User: A phenylalanine on a helix sits at the heart of this site on a response regulator from Anaerolineales. How does the starting nanobody meet it?

Target: MSLNTQSTILIVEDDPVIRGIIELNLVDEGYDVLSAEDGLEGVRAATEKQPGIILMDMRLPNITGWEATRRLKARRETSSIPIIALTAQSTSKDLRRCFDAGCDAFMTKPIQFAQLFTKIEMLLNRSANLIE

Starting nanobody: EVQLVESGGGLVQPGGSLRLSCAASGRTFSIEEVGWFRQAPGQEREFVALIEISSGSTDYSDSAKGRFTISRDNAKNTVYLQMNSLKPEDTGVYFCAAYVGILENTFYWGQGTQVTVSS

Predicted complex (target, then binder):
Amino acid sequence: MSLNTQSTILIVEDDPVIRGIIELNLVDEGYDVLSAEDGLEGVRAATEKQPGIILMDMRLPNITGWEATRRLKARRETSSIPIIALTAQSTSKDLRRCFDAGCDAFMTKPIQFAQLFTKIEMLLNRSANLIE
Amino acid sequence: EVQLVESGGGLVQPGGSLRLSCAASGRTFSIEEVGWFRQAPGQEREFVALIEISSGSTDYSDSAKGRFTISRDNAKNTVYLQMNSLKPEDTGVYFCAAYVGILENTFYWGQGTQVTVSS
């Protein structure tokens, strides 16, 4: 149920089972959800639909989620959209890649949805407070 | 949480110097790493320098080595970027960013400070 929220969450995830689970949980929590199946579709959807936040799986076919994130953060029209990186493991290499790509947060899979909801709300609130 | 405020940017001639400051407030003891990044219009954000807060260990991009120095003052919760021998190619918005690890896995980005190198 969406109560006056204008926030739309874009999920970029190529695995249909994982994507479906994430969609179901976000819809149950009351968010509007868009999906993309690869990094290029993710960049296009973010540009066209201007979601409030993006969940970006970092292992994607064609271009990686890291590359998709870098492209979105390089463009003024999408650079302010918070991006949560979804990773299989938390490693120092992935941490550095998050920094370099401009990520706002990351979570490891399998997703703990209560923690995800808290992080989404934190980032949406932070963006509203930091608008210049 | 953590807030970062950059300062020290401005207009400088080629060959000049600037010192950028990144002042952190909030839960600053949780900060593990602080970095400086820059972005020219229409370009991707570019790594400049990084410091690990606990060890003091530093890392630099190739374009920064030998010209820029990252340093910290833990008592003031401030990280500095000393930029010498500035070139027009260094023009851009400079952001500091902090990584907070335990249980958060969150990056905090400052608002950016403009550096312009031109005659």
């Amino acid at each position: 149920m969406s109560l006056n929220t204008q926030s739309t969450i874009l999920i970029v995830e190529d695995d249909p089972v994982i994507r479906g689970i994430i969609e179901l949980n976000l819809v149950d929590e009351g968010y509007d959800v868009l999906s993309a199946e690869d990094g290029l579709e993710g960049v296009r959807a973010a540009t066209e639909k201007q979601p409030g936040i993006i969940l970006m799986d970092m292992r994607l076919p064609n271009i990686t989620g890291w590359e998709a994130t870098r492209r979105l953060k390089a463009r003024r029209e999408t650079s302010s959209i918070p991006i949560i990186a979804l990773t299989a493991q938390s490693t120092s290499k992935d941490l550095r890649r998050c920094f370099d790509a401009g990520c706002d947060a990351f979570m490891t899979k399998p997703i703990q949805f209560a923690q995800l909801f808290t992080k989404i709300e934190m980032l949406l609130n932070r963006s509203a407070n930091l608008i210049e | 949480e953590v807030q970062l405020v950059e300062s020290g940017g401005g207009l400088v001639q080629p060959g000049g110097s600037l010192r950028l400051s990144c002042a952190a407030s909030g839960r600053t003891f949780s900060i593990e790493e602080v970095g400086w990044f820059r972005q020219a219009p229409g370009q991707e954000r570019e790594f400049v320098a990084l410091i690990e807060i606990s060890s003091g260990s530093t890392d630099y991009s190739d374009s920064a080595k030998g010209r820029f120095t990252i340093s910290r003052d833990n008592a003031k919760n401030t990280v500095y970027l000393q930029m010498n021998s500035l070139k027009p190619e260094d023009t851009g918005v400079y952001f500091c960013a902090a990584y907070v690890g335990i249980l958060e896995n969150t990056f905090y980005w400052g608002q950016g400070t403009q550096v312009t190198v031109s005659s």

Model: Every structure and binding outcome here is computed, not measured. Numbering runs sequentially along each chain, with no antibody scheme.

That residue is target Phe99, and the binder surrounds it with Glu33, Phe37, Leu50, Ala97, Tyr99, Phe107 and Trp109. The binder's CDR3 loop also pairs its backbone with target Asp104 and Phe106, while its framework residues Glu44 and Asp59 form salt bridges with target Arg70 and Arg96, respectively. Each mutant is compared with the reference, the best design so far.

User: What's the likely effect of E33Q/L50P/F107R?

Model: Likely a large loss in binding, with no reliable pose. In the reference, all three binder residues touch target Phe99, and Phe107 also nestles against target Leu95, Cys98 and the stretch from Cys103 to Phe106. Arginine brings charge to that largely nonpolar patch, and proline may distort CDR2, but their effects cannot be separated.

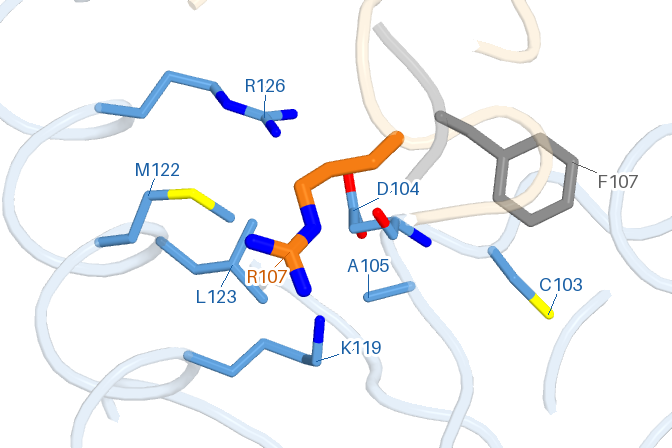
F107R, overlaid on the reference pose, is shown with the old side chain gray, the new one orange and target residues, including Asp104, Met122 and Arg126, blue. Dashes in these pictures mark polar contacts in a single prediction; the text follows the consensus of the predictions, so the two can differ.

User: Is the F107Y mutant predicted to bind less well than the reference?

Model: Yes, far less well, and it cannot be placed with confidence. Tyrosine only adds a hydroxyl to the binder's ring, which suggests that the pocket around target Cys98 and Phe99 lacks either room or a partner for a polar tip.

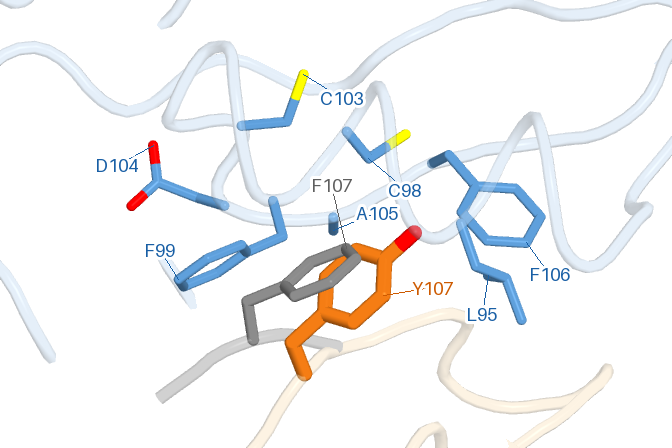
F107Y is shown with target Leu95, Cys98, Phe99 and Phe106.

User: If the binder carried A98V/T106W/F107L, would its predicted binding get stronger?

Model: No, it would weaken sharply, leaving no dependable pose. In the reference, binder Ala98 grazes target Phe99, and binder Thr106 rests on target Met122. Larger side chains could crowd both spots, while leucine may fill the space of binder Phe107 less well than a flat ring does.

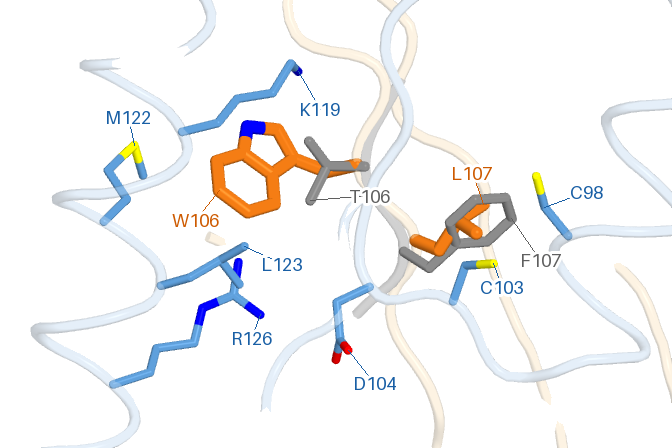
F107L and T106W appear with target Cys98, Asp104, Met122 and Arg126.

User: What is L50I/D59N/F107Y likely to do?

Model: It likely causes a large loss in binding, and the new contacts are uncertain. Binder Asp59 gives up the charge that pairs with target Arg96, and isoleucine reshapes binder position 50 beside target Phe99. Since F107Y is so damaging alone, this says little about either CDR2 change.

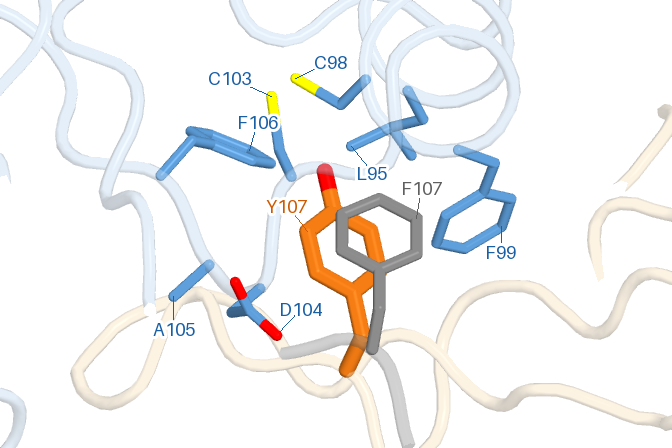
F107Y is drawn among target Leu95, Cys98, Phe99 and Ala105.

User: Is T106V/F107A expected to bind less well than the reference?

Model: Yes, much less well, with no trustworthy pose. Valine is close in size to the binder threonine lying on target Met122, but alanine removes the whole ring of binder Phe107. An emptied pocket is the plausible cause, though this pair does not isolate it.

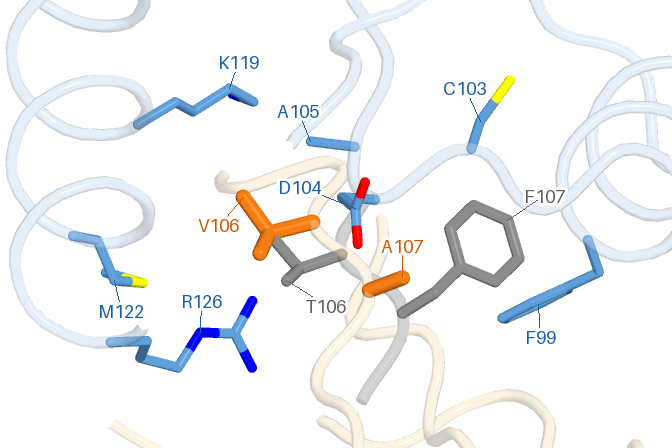
F107A and T106V are shown with target Phe99, Ala105 and Met122.

User: Would A98L/Y99M strengthen the modelled binding?

Model: No, it would weaken greatly, and no clear pose emerges even with binder Phe107 intact. In the reference, binder Tyr99 lies across target Leu95, Phe99 and Phe106. Flexible methionine may be a poor substitute for that broad ring, or leucine may be too bulky in place of binder Ala98.

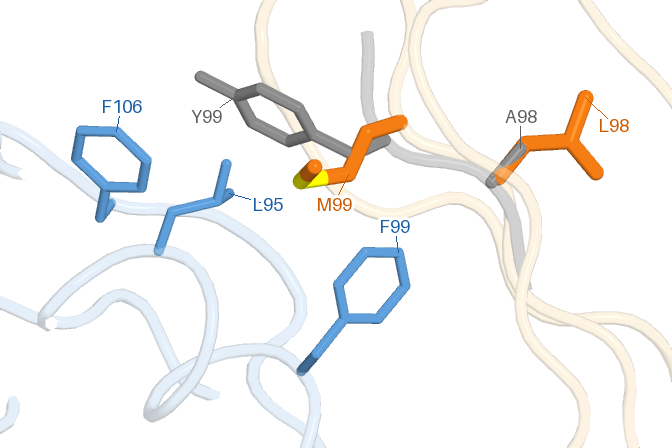
Y99M and A98L are overlaid on the reference pose beside target Leu95, Phe99 and Phe106.

User: What's the likely effect of L50Y/A98L/F107M?

Model: Likely a steep loss in binding, without a reliable pose. Binder positions 50 and 98 both grow beside target Phe99, while position 107 stays nonpolar but loses its ring. Shape may matter here as well as hydrophobicity, although no single change can be blamed.

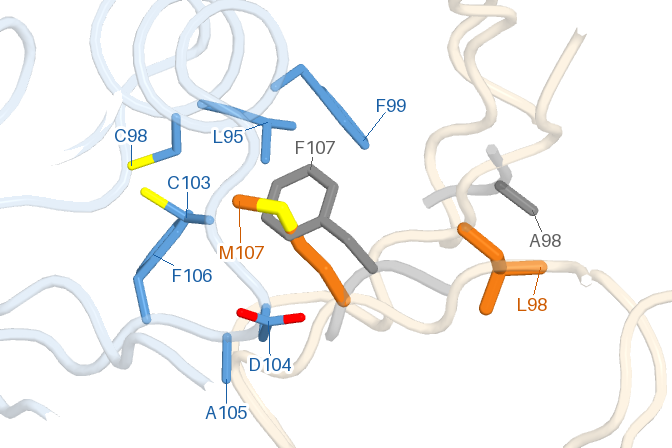
F107M and A98L appear with target Leu95, Cys98, Phe99 and Phe106.

User: Is Y108F predicted to bind less well than the reference?

Model: No, about as well. Binder Tyr108 lies against target Arg126, and phenylalanine keeps that contact, so the hydroxyl seems dispensable. The starting design remains the reference.

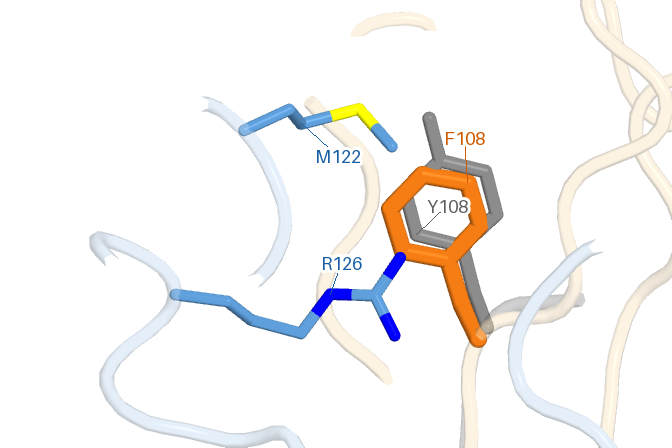
Y108F is shown with target Met122 and Arg126.

User: If the binder carried only E33Q, would its predicted binding get stronger?

Model: Yes, it would. In the binder's CDR1, Glu33 presses on target Phe99, whereas Gln33 only brushes target Leu95 and Phe99. Packing therefore doesn't explain the gain, but a neutral amide may be cheaper than a charged carboxylate to shield from water beside these nonpolar residues. This mutant becomes the reference.

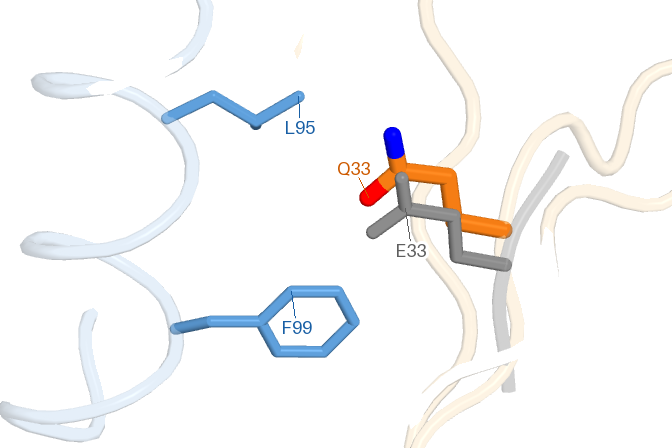
E33Q is drawn beside target Leu95 and Phe99.

User: What is T106V/F107N likely to do?

Model: It likely brings a large loss in binding, and its pose is unresolved. Valine removes the hydroxyl of binder Thr106 beside target Met122, and asparagine puts a small polar group where binder Phe107 meets target Leu95, Cys98 and Phe99. The latter looks the poorer match, though the changes come together.

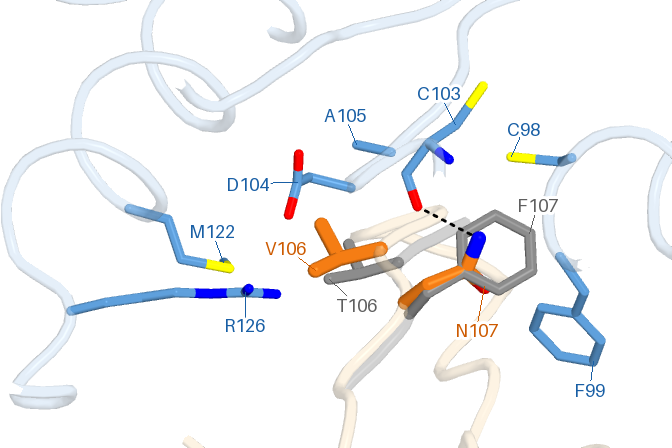
F107N and T106V appear with target Cys98, Phe99 and Met122.

User: Is A97G/T106M expected to bind less well than the reference?

Model: No, it is expected to bind better. Binder Met106 keeps threonine's contact with target Met122 and reaches Leu123 on the same helix, while binder Gly97 only grazes target Phe99, where alanine sat against it. The longer nonpolar side chain plausibly helps, but neither change is tested alone. Both join E33Q in the reference.

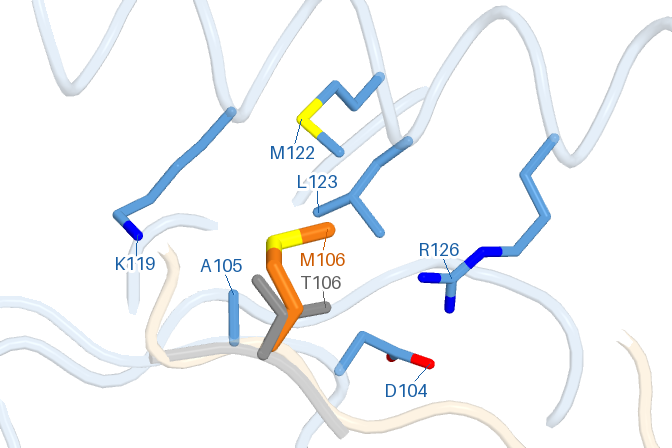
T106M is shown with target Lys119, Met122, Leu123 and Arg126.

User: If this reference carried F107N, would its computed binding get stronger?

Model: No, it would weaken greatly. Binder Asn107 keeps the backbone hydrogen bonds to target Asp104 and Arg126, still touches target Phe99, and adds a hydrogen bond to the backbone of target Cys103. However, it loses packing against target Leu95, Cys98, Ala105 and Phe106, and binder Tyr99 comes away from target Phe99. An extra hydrogen bond apparently cannot make up for a well-fitted ring.

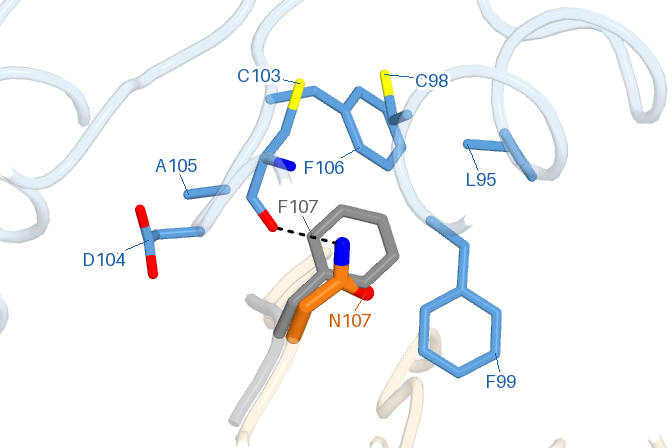
F107N is drawn with target Leu95, Cys98, Phe99, Cys103 and Asp104.

User: What's the likely effect of E32S/G101A/N105T?

Model: Likely a gain in binding. Binder position 32 has no lasting target contact before or after, and Ala101 gains a light touch on target Leu95. Binder Thr105 gives up asparagine's packing against target Phe106 but keeps the backbone hydrogen bond to it.

Elsewhere, binder Leu50, Leu103 and Glu104 gain contact with target Arg96, Ser90 and Met107, respectively, while binder Tyr99 leaves target Phe106. This suggests that the interface settles differently, with no one change clearly responsible. All three enter the reference.

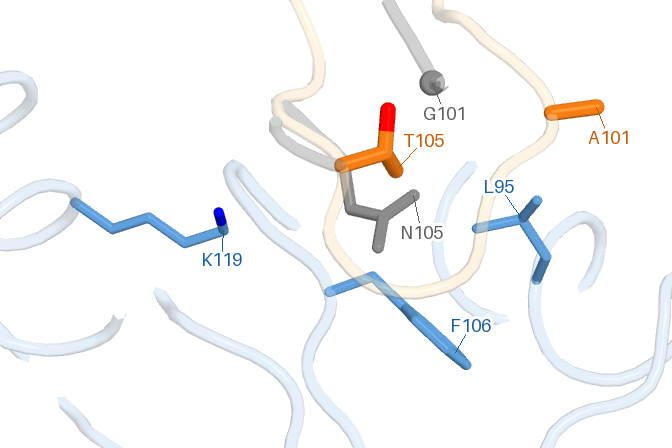
N105T and G101A appear with target Leu95, Phe106 and Lys119.

User: Is D59F/V100K/E104L predicted to bind less well than the reference?

Model: Yes, far less well, with no dependable pose. Phenylalanine cannot keep the salt bridge from binder Asp59 to target Arg96, and leucine cannot reproduce the side-chain hydrogen bonds from binder Glu104 to target Thr108. Lysine also adds charge where binder Val100 skims target Leu95. Any of these could contribute.

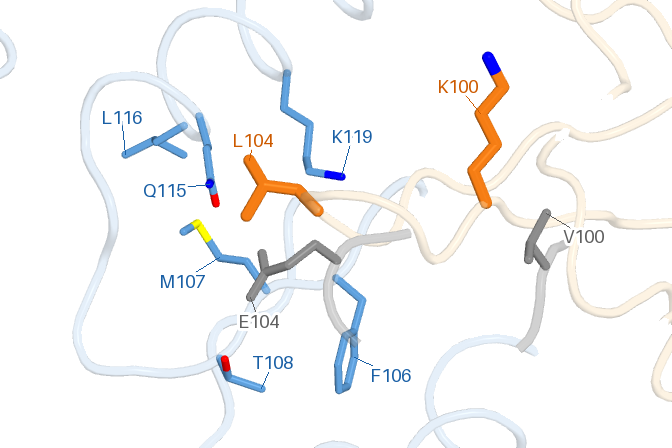
E104L and V100K are shown with target Phe106, Met107, Thr108 and Lys119.

User: Would Y99D/M106P strengthen the modelled binding?

Model: No, it would weaken sharply, and the binder's placement becomes uncertain. Binder Tyr99 trades its ring for a charge beside target Leu95 and Phe99. Proline lacks the reach of binder Met106 across target Lys119, Met122 and Leu123, and may also disturb the neighbouring backbone pairing.

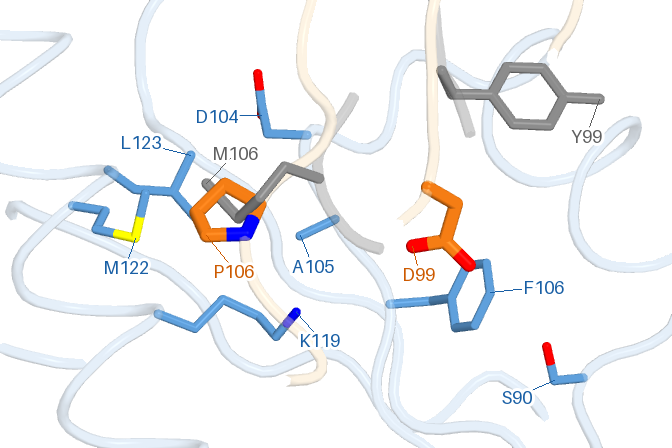
M106P and Y99D are drawn with target Phe106, Lys119, Met122 and Leu123.

User: What is A101D/T105G/M106L likely to do?

Model: It likely causes a large loss in binding. Binder Leu106 still meets target Met122 but no longer Lys119 or Leu123, and binder Asp101 loses alanine's touch on target Leu95. Binder Gly105 keeps the backbone bond to target Phe106, though it may loosen the loop.

Binder Leu50 and Leu103 also leave target Arg96 and Ser90, and binder Tyr99 swaps target Phe99 for Phe106. New contacts from binder Ile102 to target Ser90 and Phe106 apparently do not compensate.

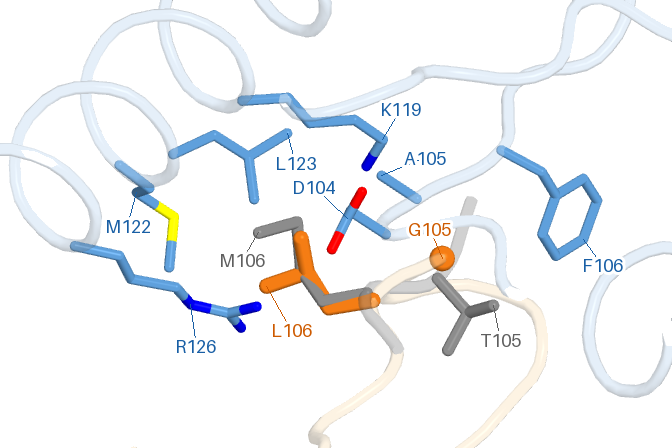
M106L and T105G appear with target Phe106, Lys119, Met122 and Leu123.

User: Which design is best overall?

Model: The one carrying E32S/E33Q/A97G/G101A/N105T/T106M. It is predicted to bind far better than the start, and its interface is modelled with confidence.

Final nanobody: EVQLVESGGGLVQPGGSLRLSCAASGRTFSISQVGWFRQAPGQEREFVALIEISSGSTDYSDSAKGRFTISRDNAKNTVYLQMNSLKPEDTGVYFCGAYVAILETMFYWGQGTQVTVSS

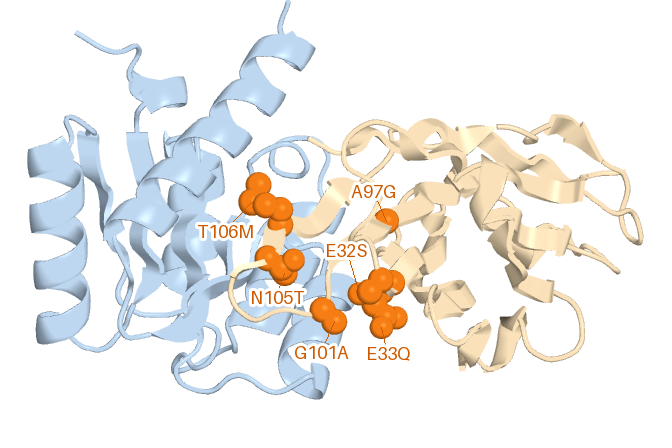
The whole final complex shows the target in pale blue and the binder in pale orange, with side chains that differ from the start as orange spheres.

User: What does this target want from a binder?

Model: The predictions favor aromatic rings around target Phe99, above all binder Phe107, where even tyrosine fares badly. Binder Tyr99 appears to support it, as do the untested Phe37 and Trp109. At the edge of this patch, they prefer glutamine to glutamate at binder position 33, and either tyrosine or phenylalanine serves at 108.

The favored design pairs the backbone of binder positions 105 and 107 with target Phe106 and Asp104, and extends binder Met106 toward target Met122 and Leu123. It keeps the acidic binder residues Glu44, Asp59 and Glu104 facing target Arg70, Arg96 and Thr108. These preferences are less certain, since they rest on modelled contacts or grouped changes, as does the case for binder Ser32, Gly97, Ala101 and Thr105.

The predictions argue most clearly against replacing binder Phe107. More tentatively, they disfavor charge against the nonpolar patch, extra bulk at binder position 98, proline at 50 or 106, and nonpolar replacements for Asp59 and Glu104.